Researcher: The target is a thioesterase from Alphaproteobacteria. The surface in question spans a strand near its N-terminus, a neighbouring helix and their surroundings, and the design is a 64-residue minibinder.

Target sequence: MDERRRFHIRFQATEEDIDELGHVNNAVWVTWIQDVSVAHWLTAARPRDADTYVAMVLRHEVDYRGNIRAGEETFAITWVEGKPRGARYARCVEFKDSNGQTLVAALSQWVLIEKATGKLVRVPAEVAAPFLYETRRKEENE

Starting binder: MKIKLKAERFGAYGYIILYLEVNGKDVKIIINEEKDRVFFSSEGEPEAYRFKNLRALLDFLESL

Here is the predicted structure of the unmutated complex.
């Protein structure tokens, strides 16, 4: 089975996250999408790469399918979708409730920037490797 | 609880990354106090945890 490099994070809503409708504000969900994405990068990237590069978001596409109230938890899972294309890569984020139902789903486009120059750079294969699944057809690794 | 700081780095987005050993286990703490964001992950574990602040993380660690 092909295993994507997935990152899991738990969030709990607090009263500060809640809007007048009694649920997490839609802008807060975008903030959490950013948080999960940054946390995954800083957790999984090689230290040398995290020192050399920064990722910047270009676009979020967000589907709001459900919500939670203060004190309730959501369980985020995120992964890099597919291979980078030049400096760009796609990231998926899903937030689920305790029953496994998707509350919020996002598809984001990110670019890799070299810190020293401020320029977009083609994503090196070594930088991408911690975020992509292993190719099972090329190597038997069980 | 035994805590050893192994390394500290300044990450992107205003985060500080602390590489620690806690009770003999390698852990990573990623923190931005201005944004009330603390992330904690352990060596070999796929899940990370998000906390509002360091106090919340410490309470969690002490409950282990």
């Amino acid at each position: 089975m092909d295993e994507r490099r997935r990152f899991h994070i738990r969030f709990q809503a607090t009263e500060e996250d809640i809007d007048e409708l009694g649920h997490v504000n839609n802008a807060v969900w975008v903030t959490w999408i950013q948080d999960v994405s940054v946390a995954h990068w800083l957790t999984a990237a090689r230290p040398r790469d995290a020192d050399t590069y920064v990722a910047m978001v270009l676009r979020h596409e967000v589907d709001y399918r459900g919500n939670i109230r203060a004190g309730e938890e959501t369980f985020a899972i995120t992964w890099v979708e597919g291979k980078p294309r030049g400096a760009r890569y796609a990231r998926c984020v899903e937030f689920k409730d305790s029953n496994g139902q998707t509350l919020v789903a996002a598809l984001s486009q990110w670019v890799l920037i070299e810190k020293a120059t401020g320029k977009l750079v083609r994503v090196p294969a070594e930088v991408a490797a911690p975020f992509l699944y292993e190719t099972r057809r090329k190597e038997e690794n069980e | 609880m035994k805590i050893k700081l192994k390394a500290e780095r300044f990450g992107a987005y205003g985060y500080i990354i602390l590489y620690l050993e806690v009770n003999g286990k390698d852990v990573k703490i990623i923190i931005n106090e201005e944004k009330d964001r603390v992330f904690f992950s352990s060596e070999g574990e796929p899940e990370a945890y998000r906390f509002k602040n360091l106090r919340a993380l410490l309470d969690f660690l002490e409950s282990l």

Modeller: Every structure and binding outcome here is a computer prediction, not a measurement. The starting binder has no reliable placement on the target. Each variant is compared with the parent sequence, the best design so far.

Researcher: What does the swap R50A do?

Modeller: It outperforms the start by far in silico and is kept. The binder now docks, with A50 in its fifth strand against target I9 and F11, and a backbone hydrogen bond to target R10. Arginine is probably too bulky to let the strands pair.

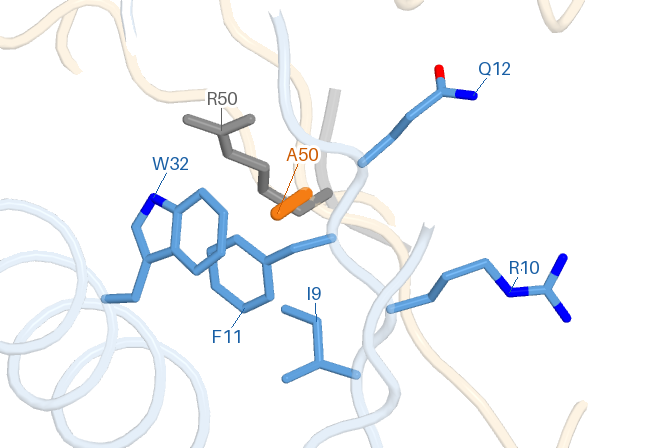
R50A near target I9, R10 and F11, with the old side chain gray, the new one orange and target residues blue. These views use one predicted model apiece and draw its polar contacts as dashes; some don't hold up in repeat predictions, and the text doesn't count them.

Researcher: And P46F, in a loop?

Modeller: It underperforms the parent sequence. Proline only grazes target H8, whereas F46 forms a backbone hydrogen bond with it. However, binder E47 loses contact with target I9 and its salt bridge to target R10, which may outweigh the gain.

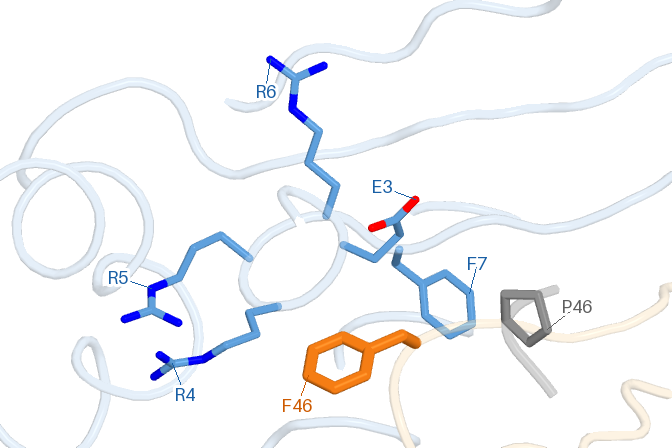
P46F near target R5, R6 and F7, with the old binder laid onto the new pose.

Researcher: What about Y13I with F39Y?

Modeller: The pair underperforms badly, with no dependable pose. In the parent sequence, loop residue Y13 rests on target V38 and V54 and hydrogen-bonds to the target A55 backbone, while fourth-strand F39 meets target I9, D35 and A39. Either swap could be responsible.

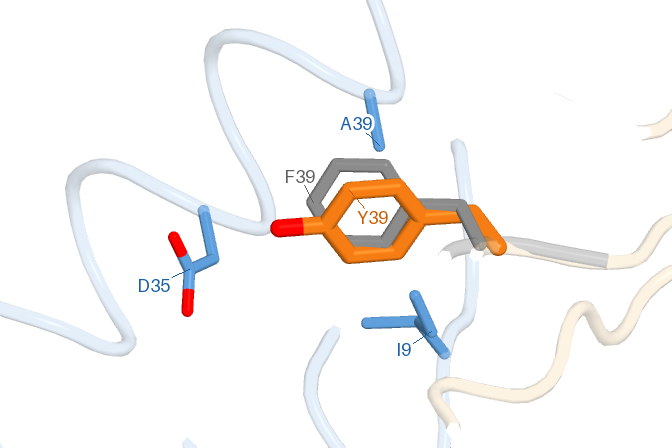
F39Y with target I9, D35 and A39.

Researcher: How does Y49G fare?

Modeller: It falls far below the parent sequence in silico. Tyrosine lies against target R10, which glycine scarcely reaches, and binder R37 loses its packing against target D35. Glycine may also loosen the fifth strand.

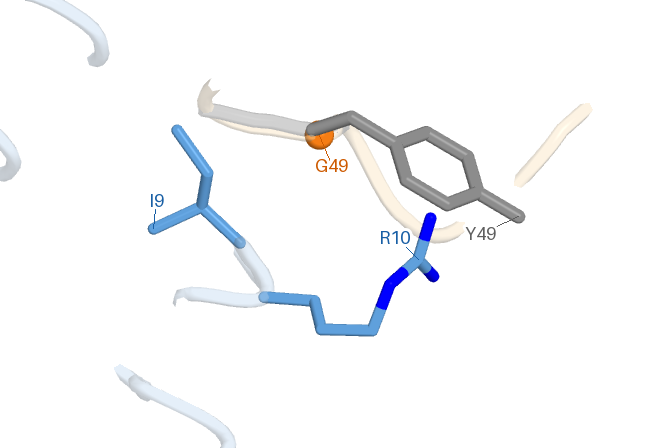
Y49G beside target I9 and R10.

Researcher: R37M together with K52Y?

Modeller: This variant underperforms heavily and cannot be placed reliably. It removes the charges behind the salt bridges from fourth-strand R37 to target D35 and from loop residue K52 to target D17. That plausibly hurts, though the swaps' shares are unknown.

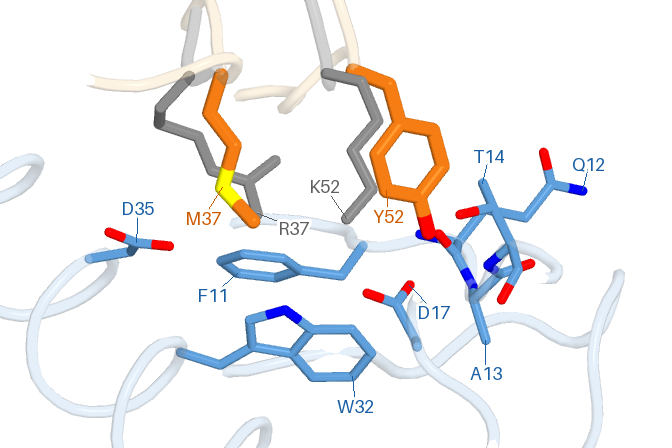
R37M and K52Y laid onto the earlier pose, near target F11, T14, D17 and D35.

Researcher: And Y13L with Y15M?

Modeller: They underperform by a wide margin, leaving no trustworthy pose. Binder Y15, in the second strand, normally covers target V38 and L42. Both replacements are hydrophobic, but the flat rings are gone, as is the hydroxyl that Y13 offers target A55.

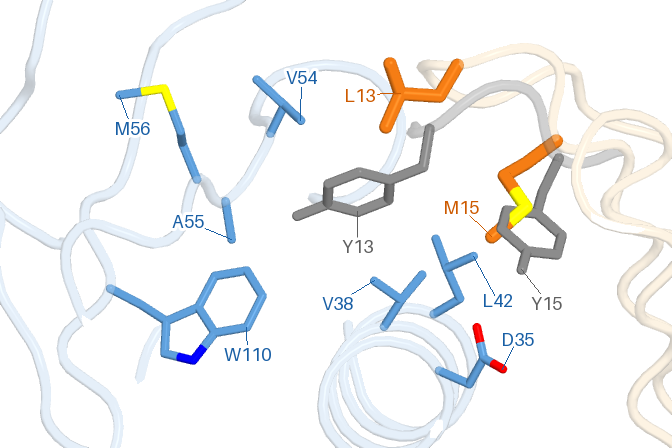
Y13L and Y15M with target V38, L42, V54 and A55.

Researcher: What happens with A50Y?

Modeller: It greatly underperforms, and the docking becomes uncertain. Like arginine, tyrosine is presumably too large for the space alanine occupies against target I9 and F11.

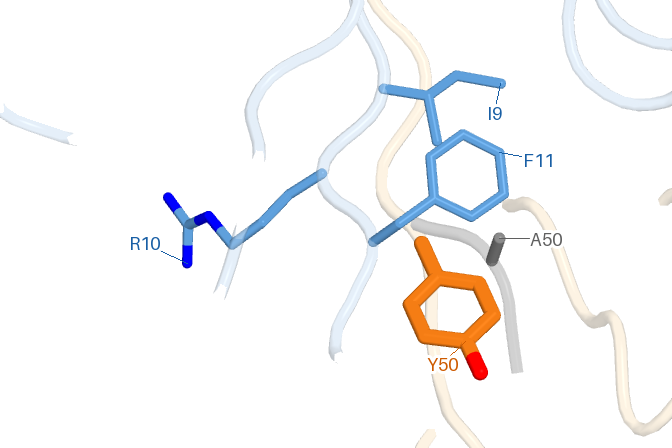
A50Y beside target I9, R10 and F11.

Researcher: How about Y15F?

Modeller: Phenylalanine underperforms in silico. Its ring still covers target V38 and L42, while binder E47 loses packing against target I9 and R10. The contacts don't explain why the hydroxyl matters.

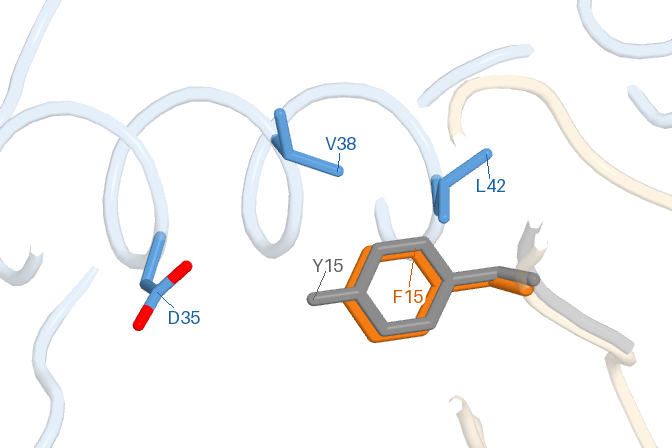
Y15F with target D35, V38 and L42.

Researcher: And K28P, in the third strand?

Modeller: It underperforms severely, with no credible placement. Lysine hydrogen-bonds to the backbone of target T43. Proline cannot donate that bond and probably distorts the strand too.

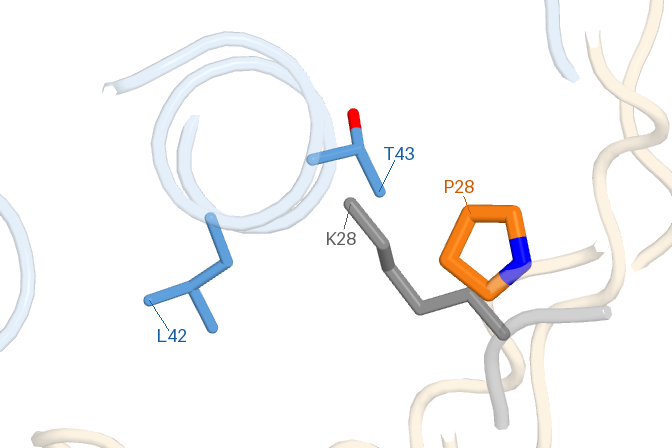
K28P near target L42 and T43.

Researcher: What do A48N and K52E do together?

Modeller: They underperform the parent sequence. Fifth-strand N48 keeps alanine's contacts and adds a hydrogen bond to the target H8 backbone, but binder E47 loses packing against target H8 and I9. E52 trades a salt bridge for a negative charge near target E16 and D17. Repulsion is a plausible cause, though not isolated.

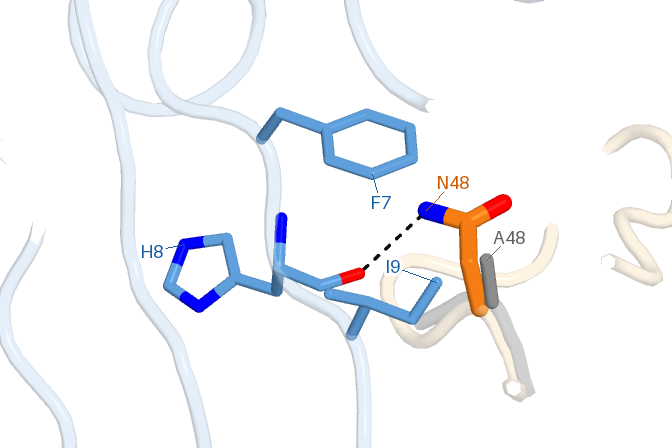
A48N beside target F7, H8 and I9.

Researcher: What about E47D?

Modeller: Aspartate outperforms glutamate in silico and joins the parent sequence. It keeps the packing and salt bridge with target R10 while shedding contact with target H8 and I9. A shorter side chain may hold that bridge at less cost in flexibility, but the contacts don't settle it.

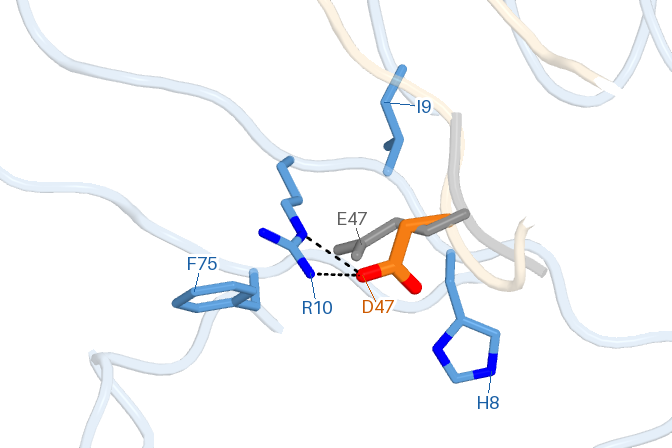
E47D with target H8, I9, R10 and F75.

Researcher: And A12G with I30M?

Modeller: The variant outperforms the parent sequence, so both swaps carry forward. In the third strand, isoleucine meets target L42, and the longer methionine also reaches target A39. First-strand position 12 only brushes the target before and after. Extra hydrophobic contact may help, but neither swap can be credited alone.

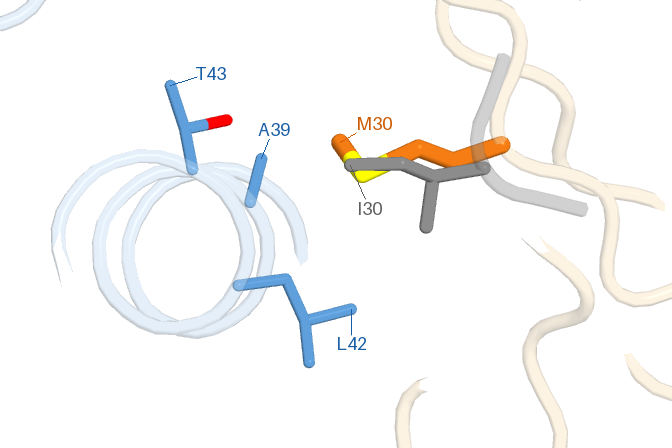
I30M near target A39, L42 and T43.

Researcher: Then what does M30N do?

Modeller: It performs about level in silico, and methionine stays. Asparagine keeps target L42 but loses target A39, while binder F39 gains contact with target L42. Either that compensates, or reaching A39 matters little.

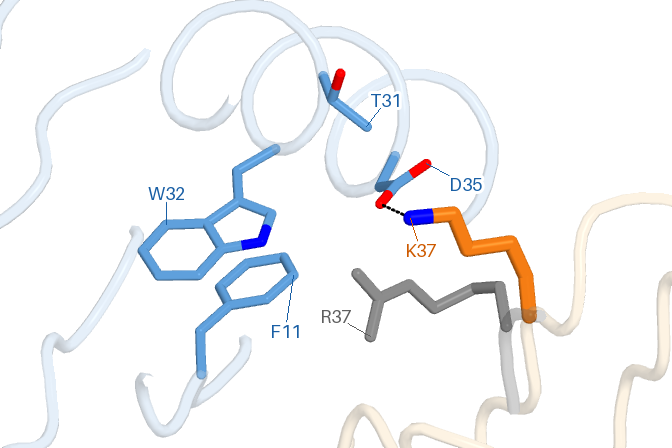
R37K with target F11, W32 and D35.

Researcher: Before that variant in the order comes K25Y with R37K, on the same parent sequence. How does it fare?

Modeller: It underperforms by a long way. Third-strand position 25 has no lasting target contact with either residue. K37 keeps the salt bridge to target D35 but loses target F11. Binder M30 and D47 also lose packing against target A39 and R10, respectively, a wider disturbance than M30N causes.

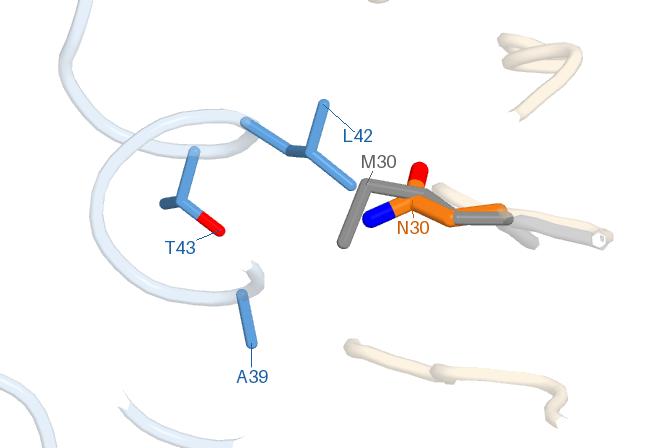
M30N near target A39, L42 and T43.

Researcher: And R37K alone?

Modeller: It underperforms, though less than with K25Y. Again the bridge to target D35 survives and contact with target F11 disappears, suggesting that arginine's broad, flat end supplies packing as well as charge.

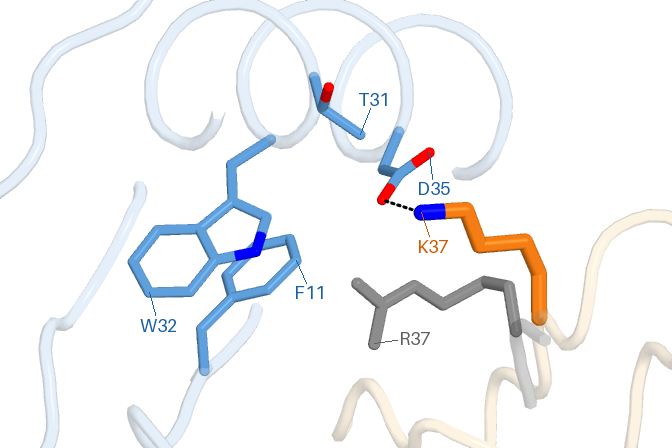
R37K beside target F11, T31, W32 and D35.

Researcher: How does G12Y compare?

Modeller: Tyrosine underperforms in silico. Where glycine hardly meets the target, it contacts target L42, A50 and D51, hydrogen-bonding to the last. Yet the binder's own A50 loses target I9, so the added bulk may shift the paired strands.

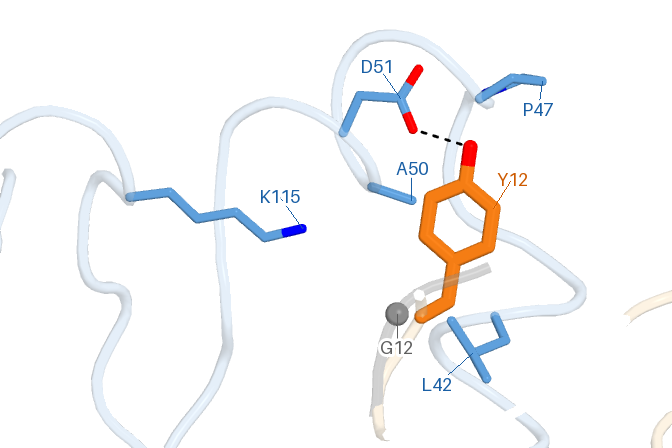
G12Y with target L42, A50 and D51.

Researcher: What about R37S?

Modeller: That swap underperforms sharply. Serine holds neither target F11 nor D35, probably being too short as well as uncharged, and binder A50 loses target I9. A new salt bridge from binder K35 to target D35 does not make up the difference.

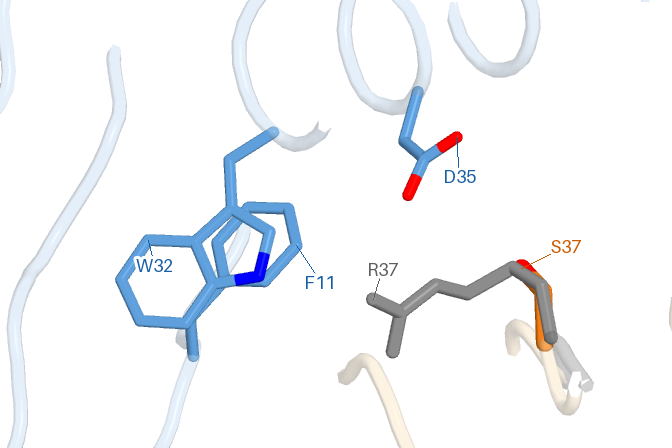
R37S near target F11, W32 and D35.

Researcher: And K25Y with K28Q?

Modeller: The variant roughly matches the parent sequence in silico and is not kept. Y25 makes no persistent contact, while Q28 hydrogen-bonds to target T43, which lysine by now only skims. The bond brings no evident gain in this pairing.

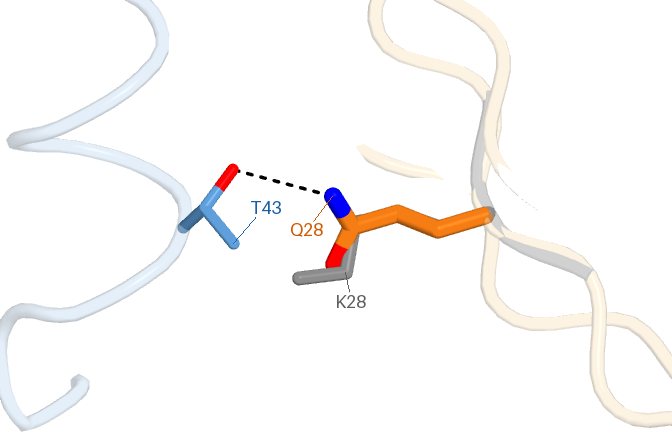
K28Q beside target T43.

Researcher: Which design is best overall?

Modeller: The one carrying R50A, E47D, A12G and I30M. It far outperforms the start in silico and has a confidently predicted interface.

Final binder: MKIKLKAERFGGYGYIILYLEVNGKDVKIMINEEKDRVFFSSEGEPDAYAFKNLRALLDFLESL

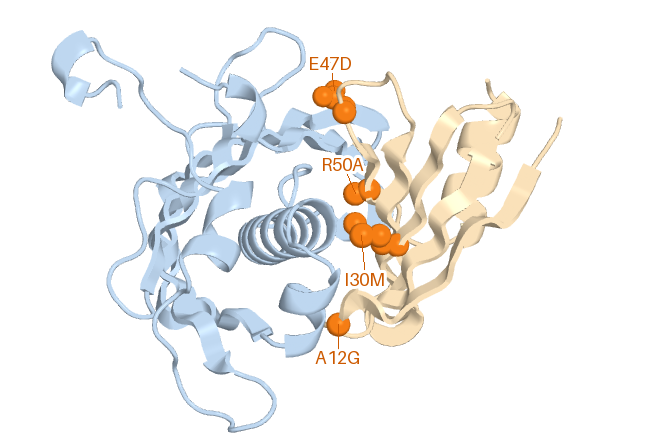
The final complex, with the target pale blue, the binder pale orange and side chains that differ from the start as orange spheres.

Researcher: So what does this target want from a binder?

Modeller: The predictions favor a strand pairing with the backbone of target H8 and R10 through binder A48 and A50, with a small side chain at 50 and tyrosine between them. Aromatic binder residues Y13, Y15 and F39 cover the helix around target V38, A39 and L42. Complementary charges surround them: binder R37 with target D35, D47 with target R10, K52 with target D17, and the unvaried R9 with target D51. Arginine is preferred at 37, where it also reaches target F11, while binder position 30 is more tolerant.

They disfavor bulk at binder positions 50 and 12, glycine at 49, proline at 28, and phenylalanine at 15 or 46. Added contacts often fail to pay when contacts along the target's strand are lost.